Researcher: The target is flavin reductase from Campylobacter.

Target sequence: MPLQKVDINKAYRLINHGPTLIICASHDDVVDAMIASWVCPLDYDKITAVVDSGSFTRSLFEKSGKFGLCVPFFKDTALVARLGTTSMHSDKNKLAGVEMFYENGVPLLKECAAYMVCEIIKDAKNESEFDLFKAKVVVAYADTRVFEGGHWKFENLDDELKTPHYVAGGQFYADGTAKFEEKAAVIG

Starting binder sequence: GITPKEKLKKAVSNDSQEEYFEMFKEFQLGIETGKATFKEFFKGLTPKEFYFFTKGFHEYNIEVIQN

Predicted structure:
Amino acid sequence: MPLQKVDINKAYRLINHGPTLIICASHDDVVDAMIASWVCPLDYDKITAVVDSGSFTRSLFEKSGKFGLCVPFFKDTALVARLGTTSMHSDKNKLAGVEMFYENGVPLLKECAAYMVCEIIKDAKNESEFDLFKAKVVVAYADTRVFEGGHWKFENLDDELKTPHYVAGGQFYADGTAKFEEKAAVIG
Amino acid sequence: GITPKEKLKKAVSNDSQEEYFEMFKEFQLGIETGKATFKEFFKGLTPKEFYFFTKGFHEYNIEVIQN
Repeated sequence: MPLQKVDINKAYRLINHGPTLIICASHDDVVDAMIASWVCPLDYDKITAVVDSGSFTRSLFEKSGKFGLCVPFFKDTALVARLGTTSMHSDKNKLAGVEMFYENGVPLLKECAAYMVCEIIKDAKNESEFDLFKAKVVVAYADTRVFEGGHWKFENLDDELKTPHYVAGGQFYADGTAKFEEKAAVIG
Repeated sequence: GITPKEKLKKAVSNDSQEEYFEMFKEFQLGIETGKATFKEFFKGLTPKEFYFFTKGFHEYNIEVIQN
């Protein structure tokens, strides 16, 4: 399905519903991907992400100054679980069979619902004290089967094409029942 | 009424999930309707308040998806 650019002033909508996300980074030909849950809009075109100081992926994006943020499909929860339970510190084959592509020098995981290419806005105090990173979204893309016109299209989609929410104990939820209210849509 | 930012500071002080959820409902509606902006909301937040906003955002969305 074709990826299309998302209006950068609506990029926050890609993650504003709180799905489980994939952070991808590379530096000096080393590539990694990890799972992140504590990602929030900071502005229409900016996000925050809390990433543990021991993360191998964090060691890469701290050096490169940039990372990819991917919104996976619910059908891919097995891969999400694998990425979330392995570390490049101890498993160099973590990414076996994972296909990636590059955009603006940032790796992204193929076959995701949406993408943001992020450049870190340096804030040493938040980073050192709370593991919190701020980033500007420089470009965003989404699969138009699931996101178009600045909105997710979940009301007519099978759960497999919705986005995952990891809760605990191996449990993932897909996005819930969606309803469209035309009067609310004209507000934004 | 008190602003969503004031509600965040109160929720952090009280460590109250219900106060976070009320704050997030109001904040998100404010952003959607244009009655609030990201820049004004985050202006002057301490690193601790930022961190707990992020934690609360996650917890709020989990509560929404489970119900």

Modeller: Every structure and binding outcome here is predicted, not measured.

Researcher: In the binder's fourth helix, Phe57 rests against target Asn16, Cys40 and Pro41. Is binding better after Phe57Tyr, or not?

Modeller: Not. It's predicted to be far worse, with no reliable placement on the target. Tyrosine adds only a hydroxyl, so this spot may lack room or a hydrogen-bond partner for it.

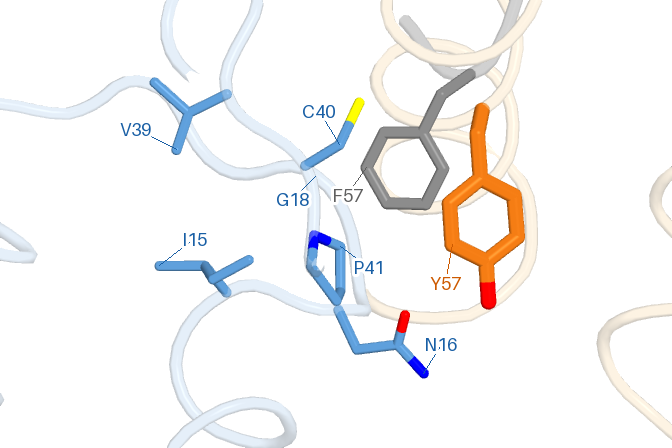
Phe57Tyr overlaid on the parent's pose, with the old side chain gray, the new one orange, and target residues including Asn16, Cys40 and Pro41 blue. Each close-up shows one of several predicted models, with close polar atoms joined by dashes; the discussion ignores those that don't recur across predictions.

Researcher: Phe38, in the binder's third helix, lies against target Tyr12 and the stretch from Pro41 to Tyr44. Which binds more strongly, Phe38Trp or the parent sequence?

Modeller: The parent sequence, by a wide predicted margin. The variant's bound position is uncertain; perhaps the larger indole fits this patch poorly.

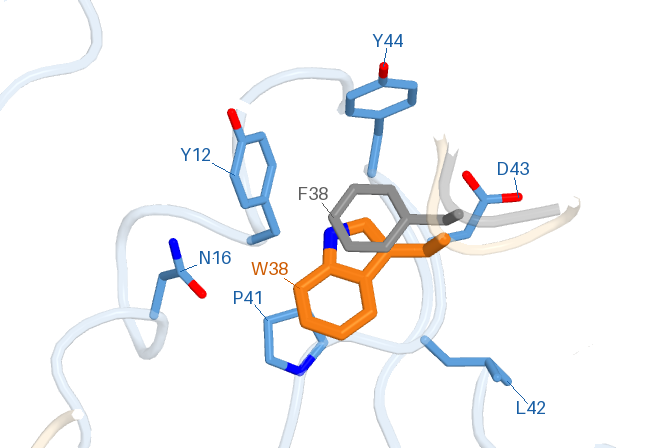
Phe38Trp overlaid on the parent's pose near target Tyr12, Pro41 and Tyr44.

Researcher: The binder's fourth-helix Ile62 touches target Val167. What is the expected outcome of Ile62Arg?

Modeller: Probably greatly diminished binding. No dependable complex emerges, plausibly because a long, charged side chain makes a poor partner for nonpolar valine.

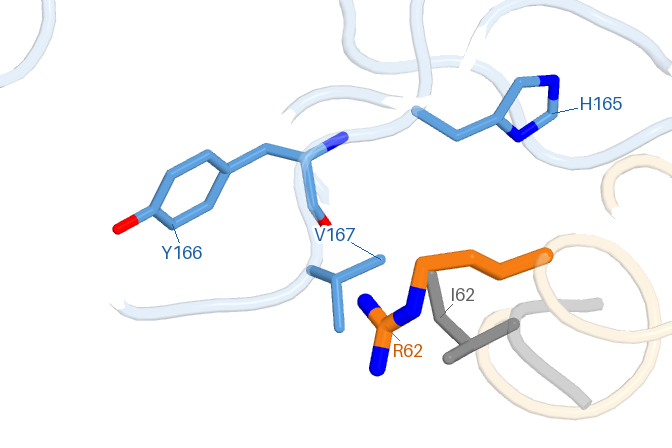
Ile62Arg overlaid on the parent's pose near target His165, Tyr166 and Val167.

Researcher: Back at binder Phe57, beside target Asn16, Cys40 and Pro41, does Phe57Trp make the binder less effective?

Modeller: Yes, far less effective in the prediction, which cannot place it with confidence. Together with tyrosine, this suggests little room for anything larger than phenylalanine.

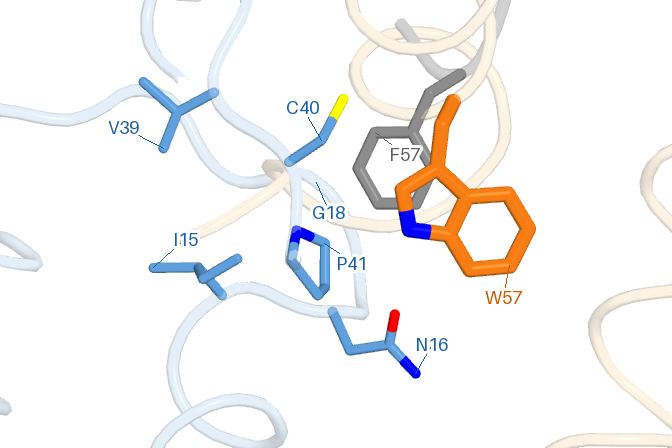
Phe57Trp overlaid on the parent's pose near target Asn16, Cys40 and Pro41.

Researcher: Would Phe38Val, removing the binder's ring from target Tyr12 and Pro41 through Tyr44, be a step backward?

Modeller: Yes, predicted binding worsens sharply, and the docking is unresolved. Valine is hydrophobic but probably too short to span the patch.

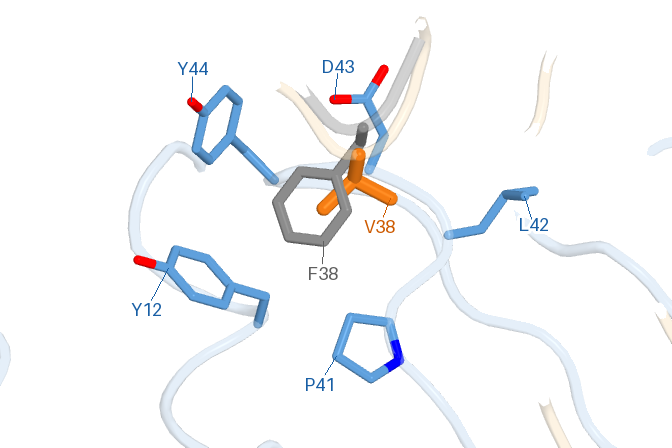
Phe38Val overlaid on the parent's pose near target Tyr12, Leu42 and Tyr44.

Researcher: Phe50, in the binder's fourth helix, contacts target Leu42 and Lys134. Is binding better after Phe50Leu, or not?

Modeller: Better, yes, and the predicted gain is large. Leucine settles against Thr48 and Leu132 on the target's strands. Binder Thr54 also gains a hydrogen bond to target Thr48, and binder His58 reaches target Ser37. The smaller side chain may let the helix seat more closely. This variant becomes the parent sequence.

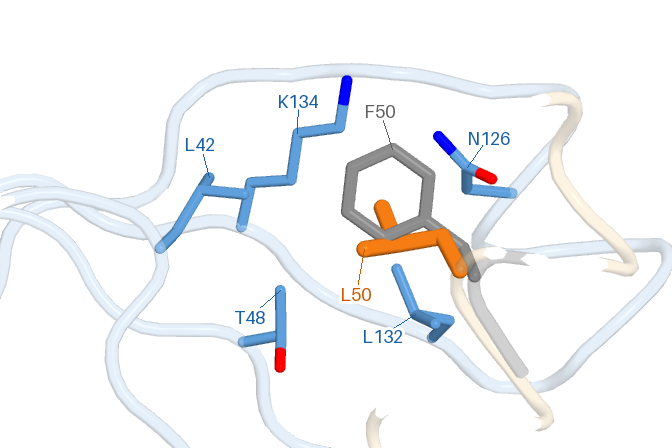
Phe50Leu among target Leu42, Thr48, Leu132 and Lys134.

Researcher: One turn along, binder Phe53 leans on target Cys40. How does Phe53Val rank against the new parent sequence?

Modeller: They look equivalent in predicted binding. Valine only grazes Cys40, while binder Phe42 picks up target Pro41 and binder Phe57 meets target Val39. A large ring seems dispensable here, but the substitution is not kept.

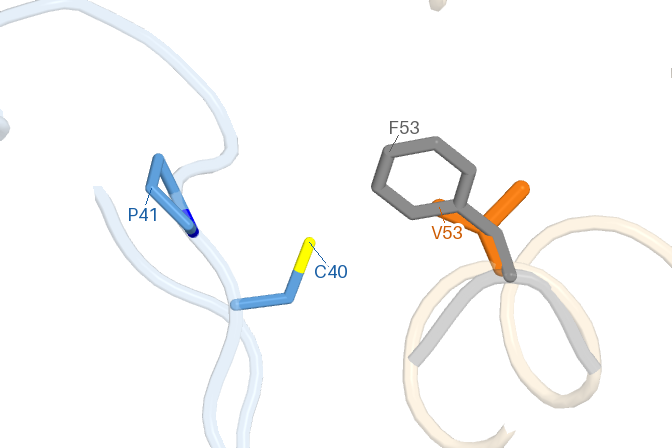
Phe53Val beside target Cys40 and Pro41.

Researcher: The binder's fourth-helix Asn61 meets His17 and Gly18 in a target loop. What is the expected outcome of Asn61His?

Modeller: Probably unchanged binding. Histidine keeps those contacts and hydrogen-bonds to the backbone of target Asn16 and His17. Other contacts come and go; binder Tyr51, for instance, leaves target Trp38. Gains and losses may cancel, and Asn61 stays.

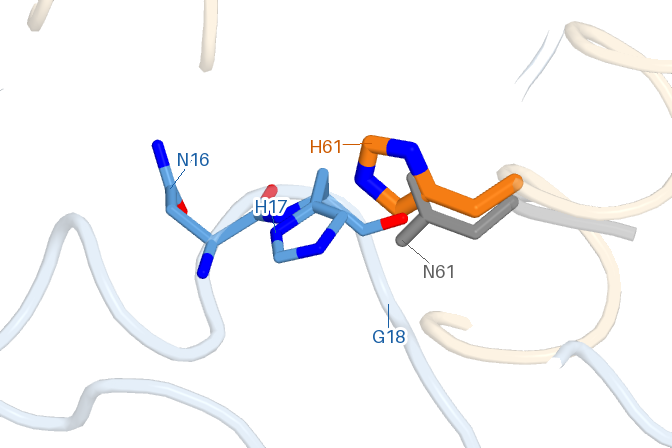
Asn61His beside target Asn16, His17 and Gly18.

Researcher: Near that helix's end, binder Ile65 touches target His165, Tyr173 and Asp175. Does Ile65Phe make the binder less effective?

Modeller: Yes, it is predicted to be much less effective. The ring keeps those neighbours and adds target His17, so the contacts don't explain the loss. Its bulk may strain the fit.

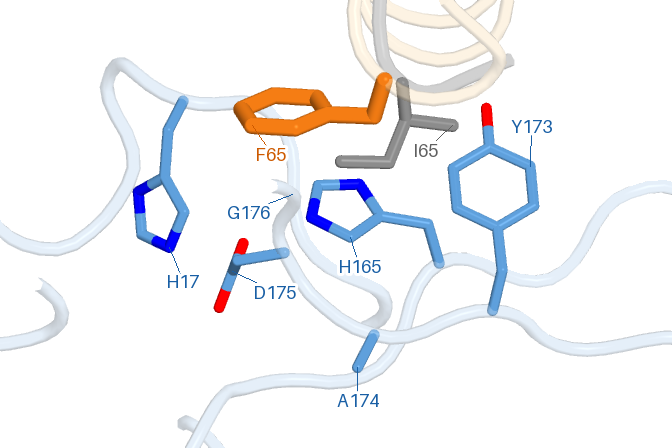
Ile65Phe among target His17, His165, Tyr173 and Asp175.

Researcher: Would Ile65Val, shortening the same side chain against the same target residues, be a step backward?

Modeller: No, the prediction is more like standing still. Valine retains target His165 and Tyr173 but loses Asp175, suggesting that a compact branched residue suffices. The parent sequence keeps Ile65.

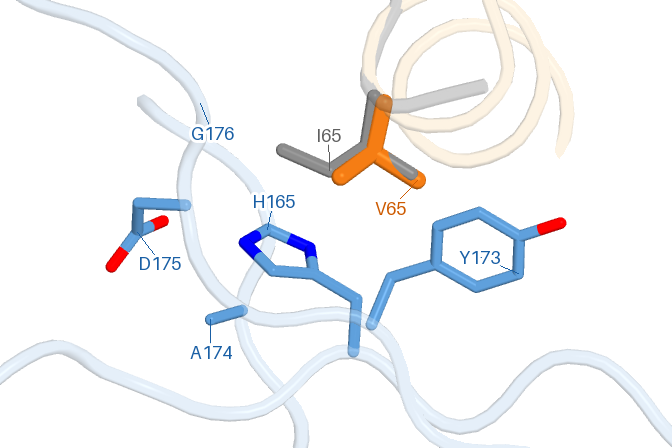
Ile65Val near target His165, Tyr173 and Asp175.

Researcher: Binder Phe38 still covers target Tyr12 and Pro41 through Tyr44. Is binding better after Phe38His, or not?

Modeller: Not. It's predicted to be worse. Histidine holds target Tyr12, Pro41 and Asp43 but gives up Leu42 and Tyr44. Binder Ile31 leaves target Tyr12, and binder Lys39 loses its salt bridge to target Asp43, though it also escapes the like charge of target Lys46. A smaller, polar ring probably anchors this region less well.

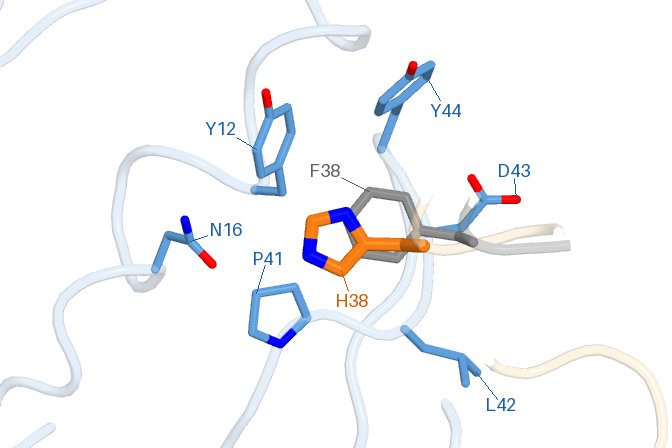
Phe38His near target Tyr12, Pro41, Leu42, Asp43 and Tyr44.

Researcher: Early in the fourth helix, binder Lys48 lies against target Phe130. Which binds more strongly, Lys48Met or the parent sequence?

Modeller: Neither; their predicted binding looks equivalent. Methionine also touches Phe130, so the contact probably depends on the nonpolar chain more than the charge. Lys48 stays.

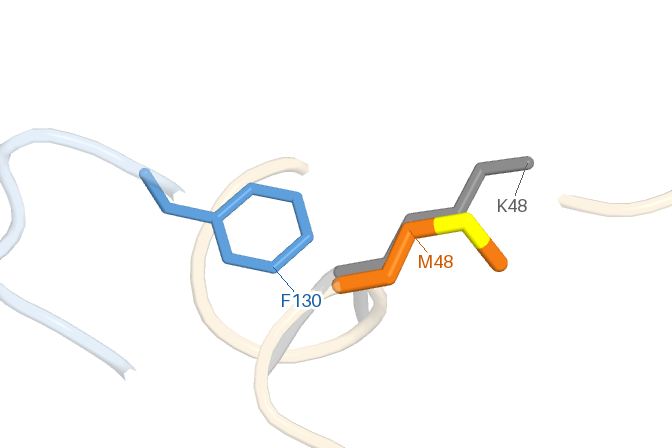
Lys48Met beside target Phe130.

Researcher: Returning to binder Phe53, against target Cys40, what is the expected outcome of Phe53His?

Modeller: Probably improved binding. Histidine still touches Cys40, and binder Phe57 gains target Val39, but that also happens in neutral variants, so the contacts don't account for the gain. Since valine makes no difference, polarity may help more than smaller size alone. The parent sequence now carries Phe50Leu/Phe53His.

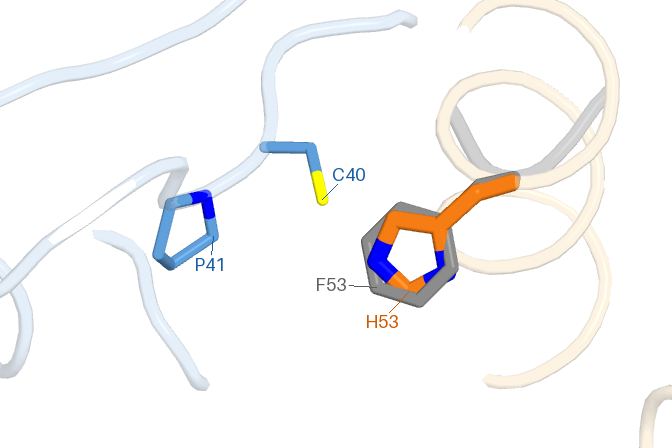
Phe53His beside target Cys40 and Pro41.

Researcher: Pro47, at the start of the binder's fourth helix, meets target Lys125, Asn126 and Phe130. Does Pro47Leu make the binder less effective?

Modeller: Yes, far less effective, as modelled. Leucine keeps those partners, but binder Lys48, Leu50 and His53 lose target Phe130, Lys134 and Cys40, respectively. Compact, rigid proline may position the helix in a way leucine cannot.

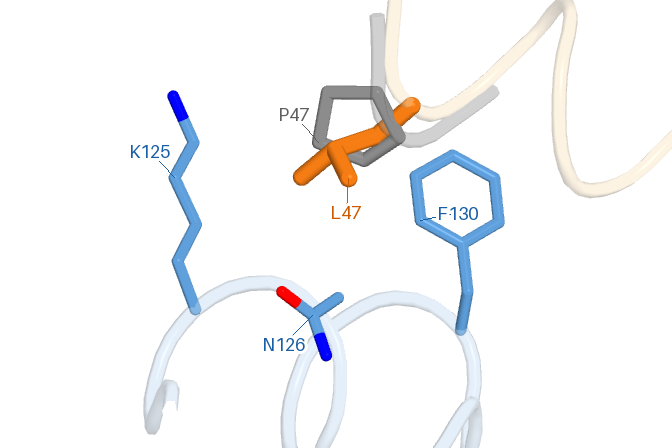
Pro47Leu beside target Lys125, Asn126 and Phe130.

Researcher: Binder Leu50 now nestles among target Thr48, Leu132 and Lys134. Would Leu50Gly be a step backward?

Modeller: Yes, predicted binding worsens greatly, leaving no trustworthy bound arrangement. Glycine probably leaves a gap and loosens the helix. With phenylalanine also inferior, this site seems to suit a medium-sized hydrophobic residue.

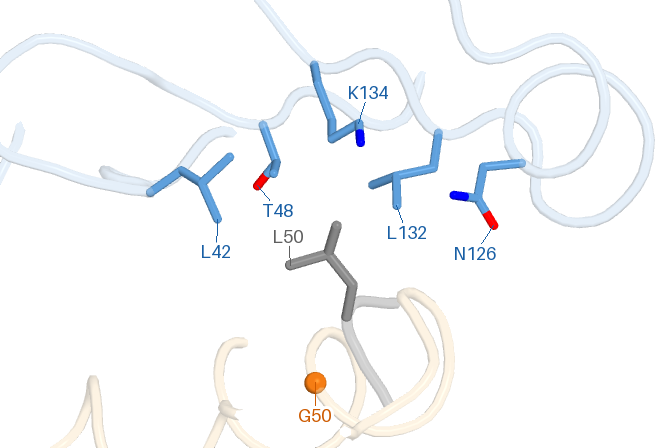
Leu50Gly with target Thr48, Leu132 and Lys134.

Researcher: In this parent sequence, binder Phe38 again spans target Tyr12 and Pro41 through Tyr44. Is binding better after Phe38Trp here, or not?

Modeller: Not. It's predicted to be worse, though the drop is smaller than in the starting design. Tryptophan reaches the same target residues, while distant binder Asn61 loses target His17. Accommodating the larger ring may shift the binder.

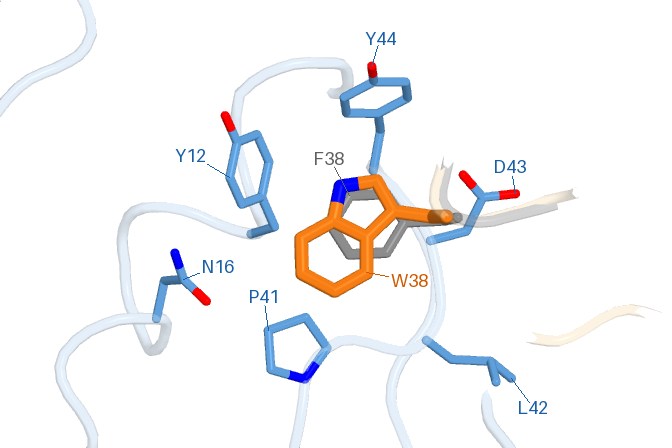
Phe38Trp near target Tyr12, Pro41 and Tyr44.

Researcher: The binder's fourth-helix Lys55 rests on target Trp38. How does Lys55Phe rank against the parent sequence?

Modeller: The parent sequence is predicted to bind far more strongly, and is retained. The variant cannot be placed reliably. Lysine's flexible chain and positive charge may suit the tryptophan ring better than a rigid phenyl group does.

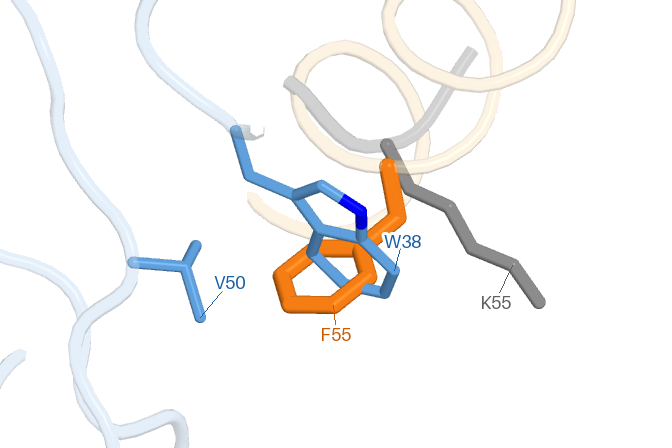
Lys55Phe overlaid on the parent's pose near target Trp38 and Val50.

Researcher: Which design is best overall?

Modeller: Phe50Leu/Phe53His, predicted to bind far better than the start.

Its sequence: GITPKEKLKKAVSNDSQEEYFEMFKEFQLGIETGKATFKEFFKGLTPKELYFHTKGFHEYNIEVIQN

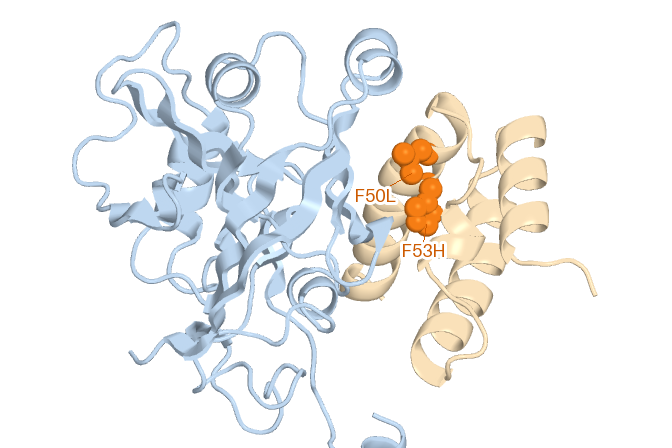
The final complex, with the target pale blue, the binder pale orange, and the Phe50Leu/Phe53His side chains as orange spheres.

Researcher: What does this target want from a binder?

Modeller: The predictions favor a closely seated fourth helix, supported by the third. On the binder, they prefer leucine at 50 against target Thr48 and Leu132, and histidine at 53 beside target Cys40. Phenylalanine fares best among the residues tried at binder 38, over target Tyr12 and Pro41 through Tyr44, and at binder 57, by target Asn16 and Cys40.

They also favor keeping binder Pro47, Lys55 and Ile62, though each is compared with just one alternative, and isoleucine or valine at 65. Binder position 48 accepts lysine or methionine, and 61 accepts asparagine or histidine.

The substitutions they discourage are larger rings at 38 or 57, valine or histidine at 38, leucine at 47, glycine at 50, phenylalanine at 55 or 65, and arginine at 62. Side-chain size and fit appear to matter more to predicted binding than extra contacts do.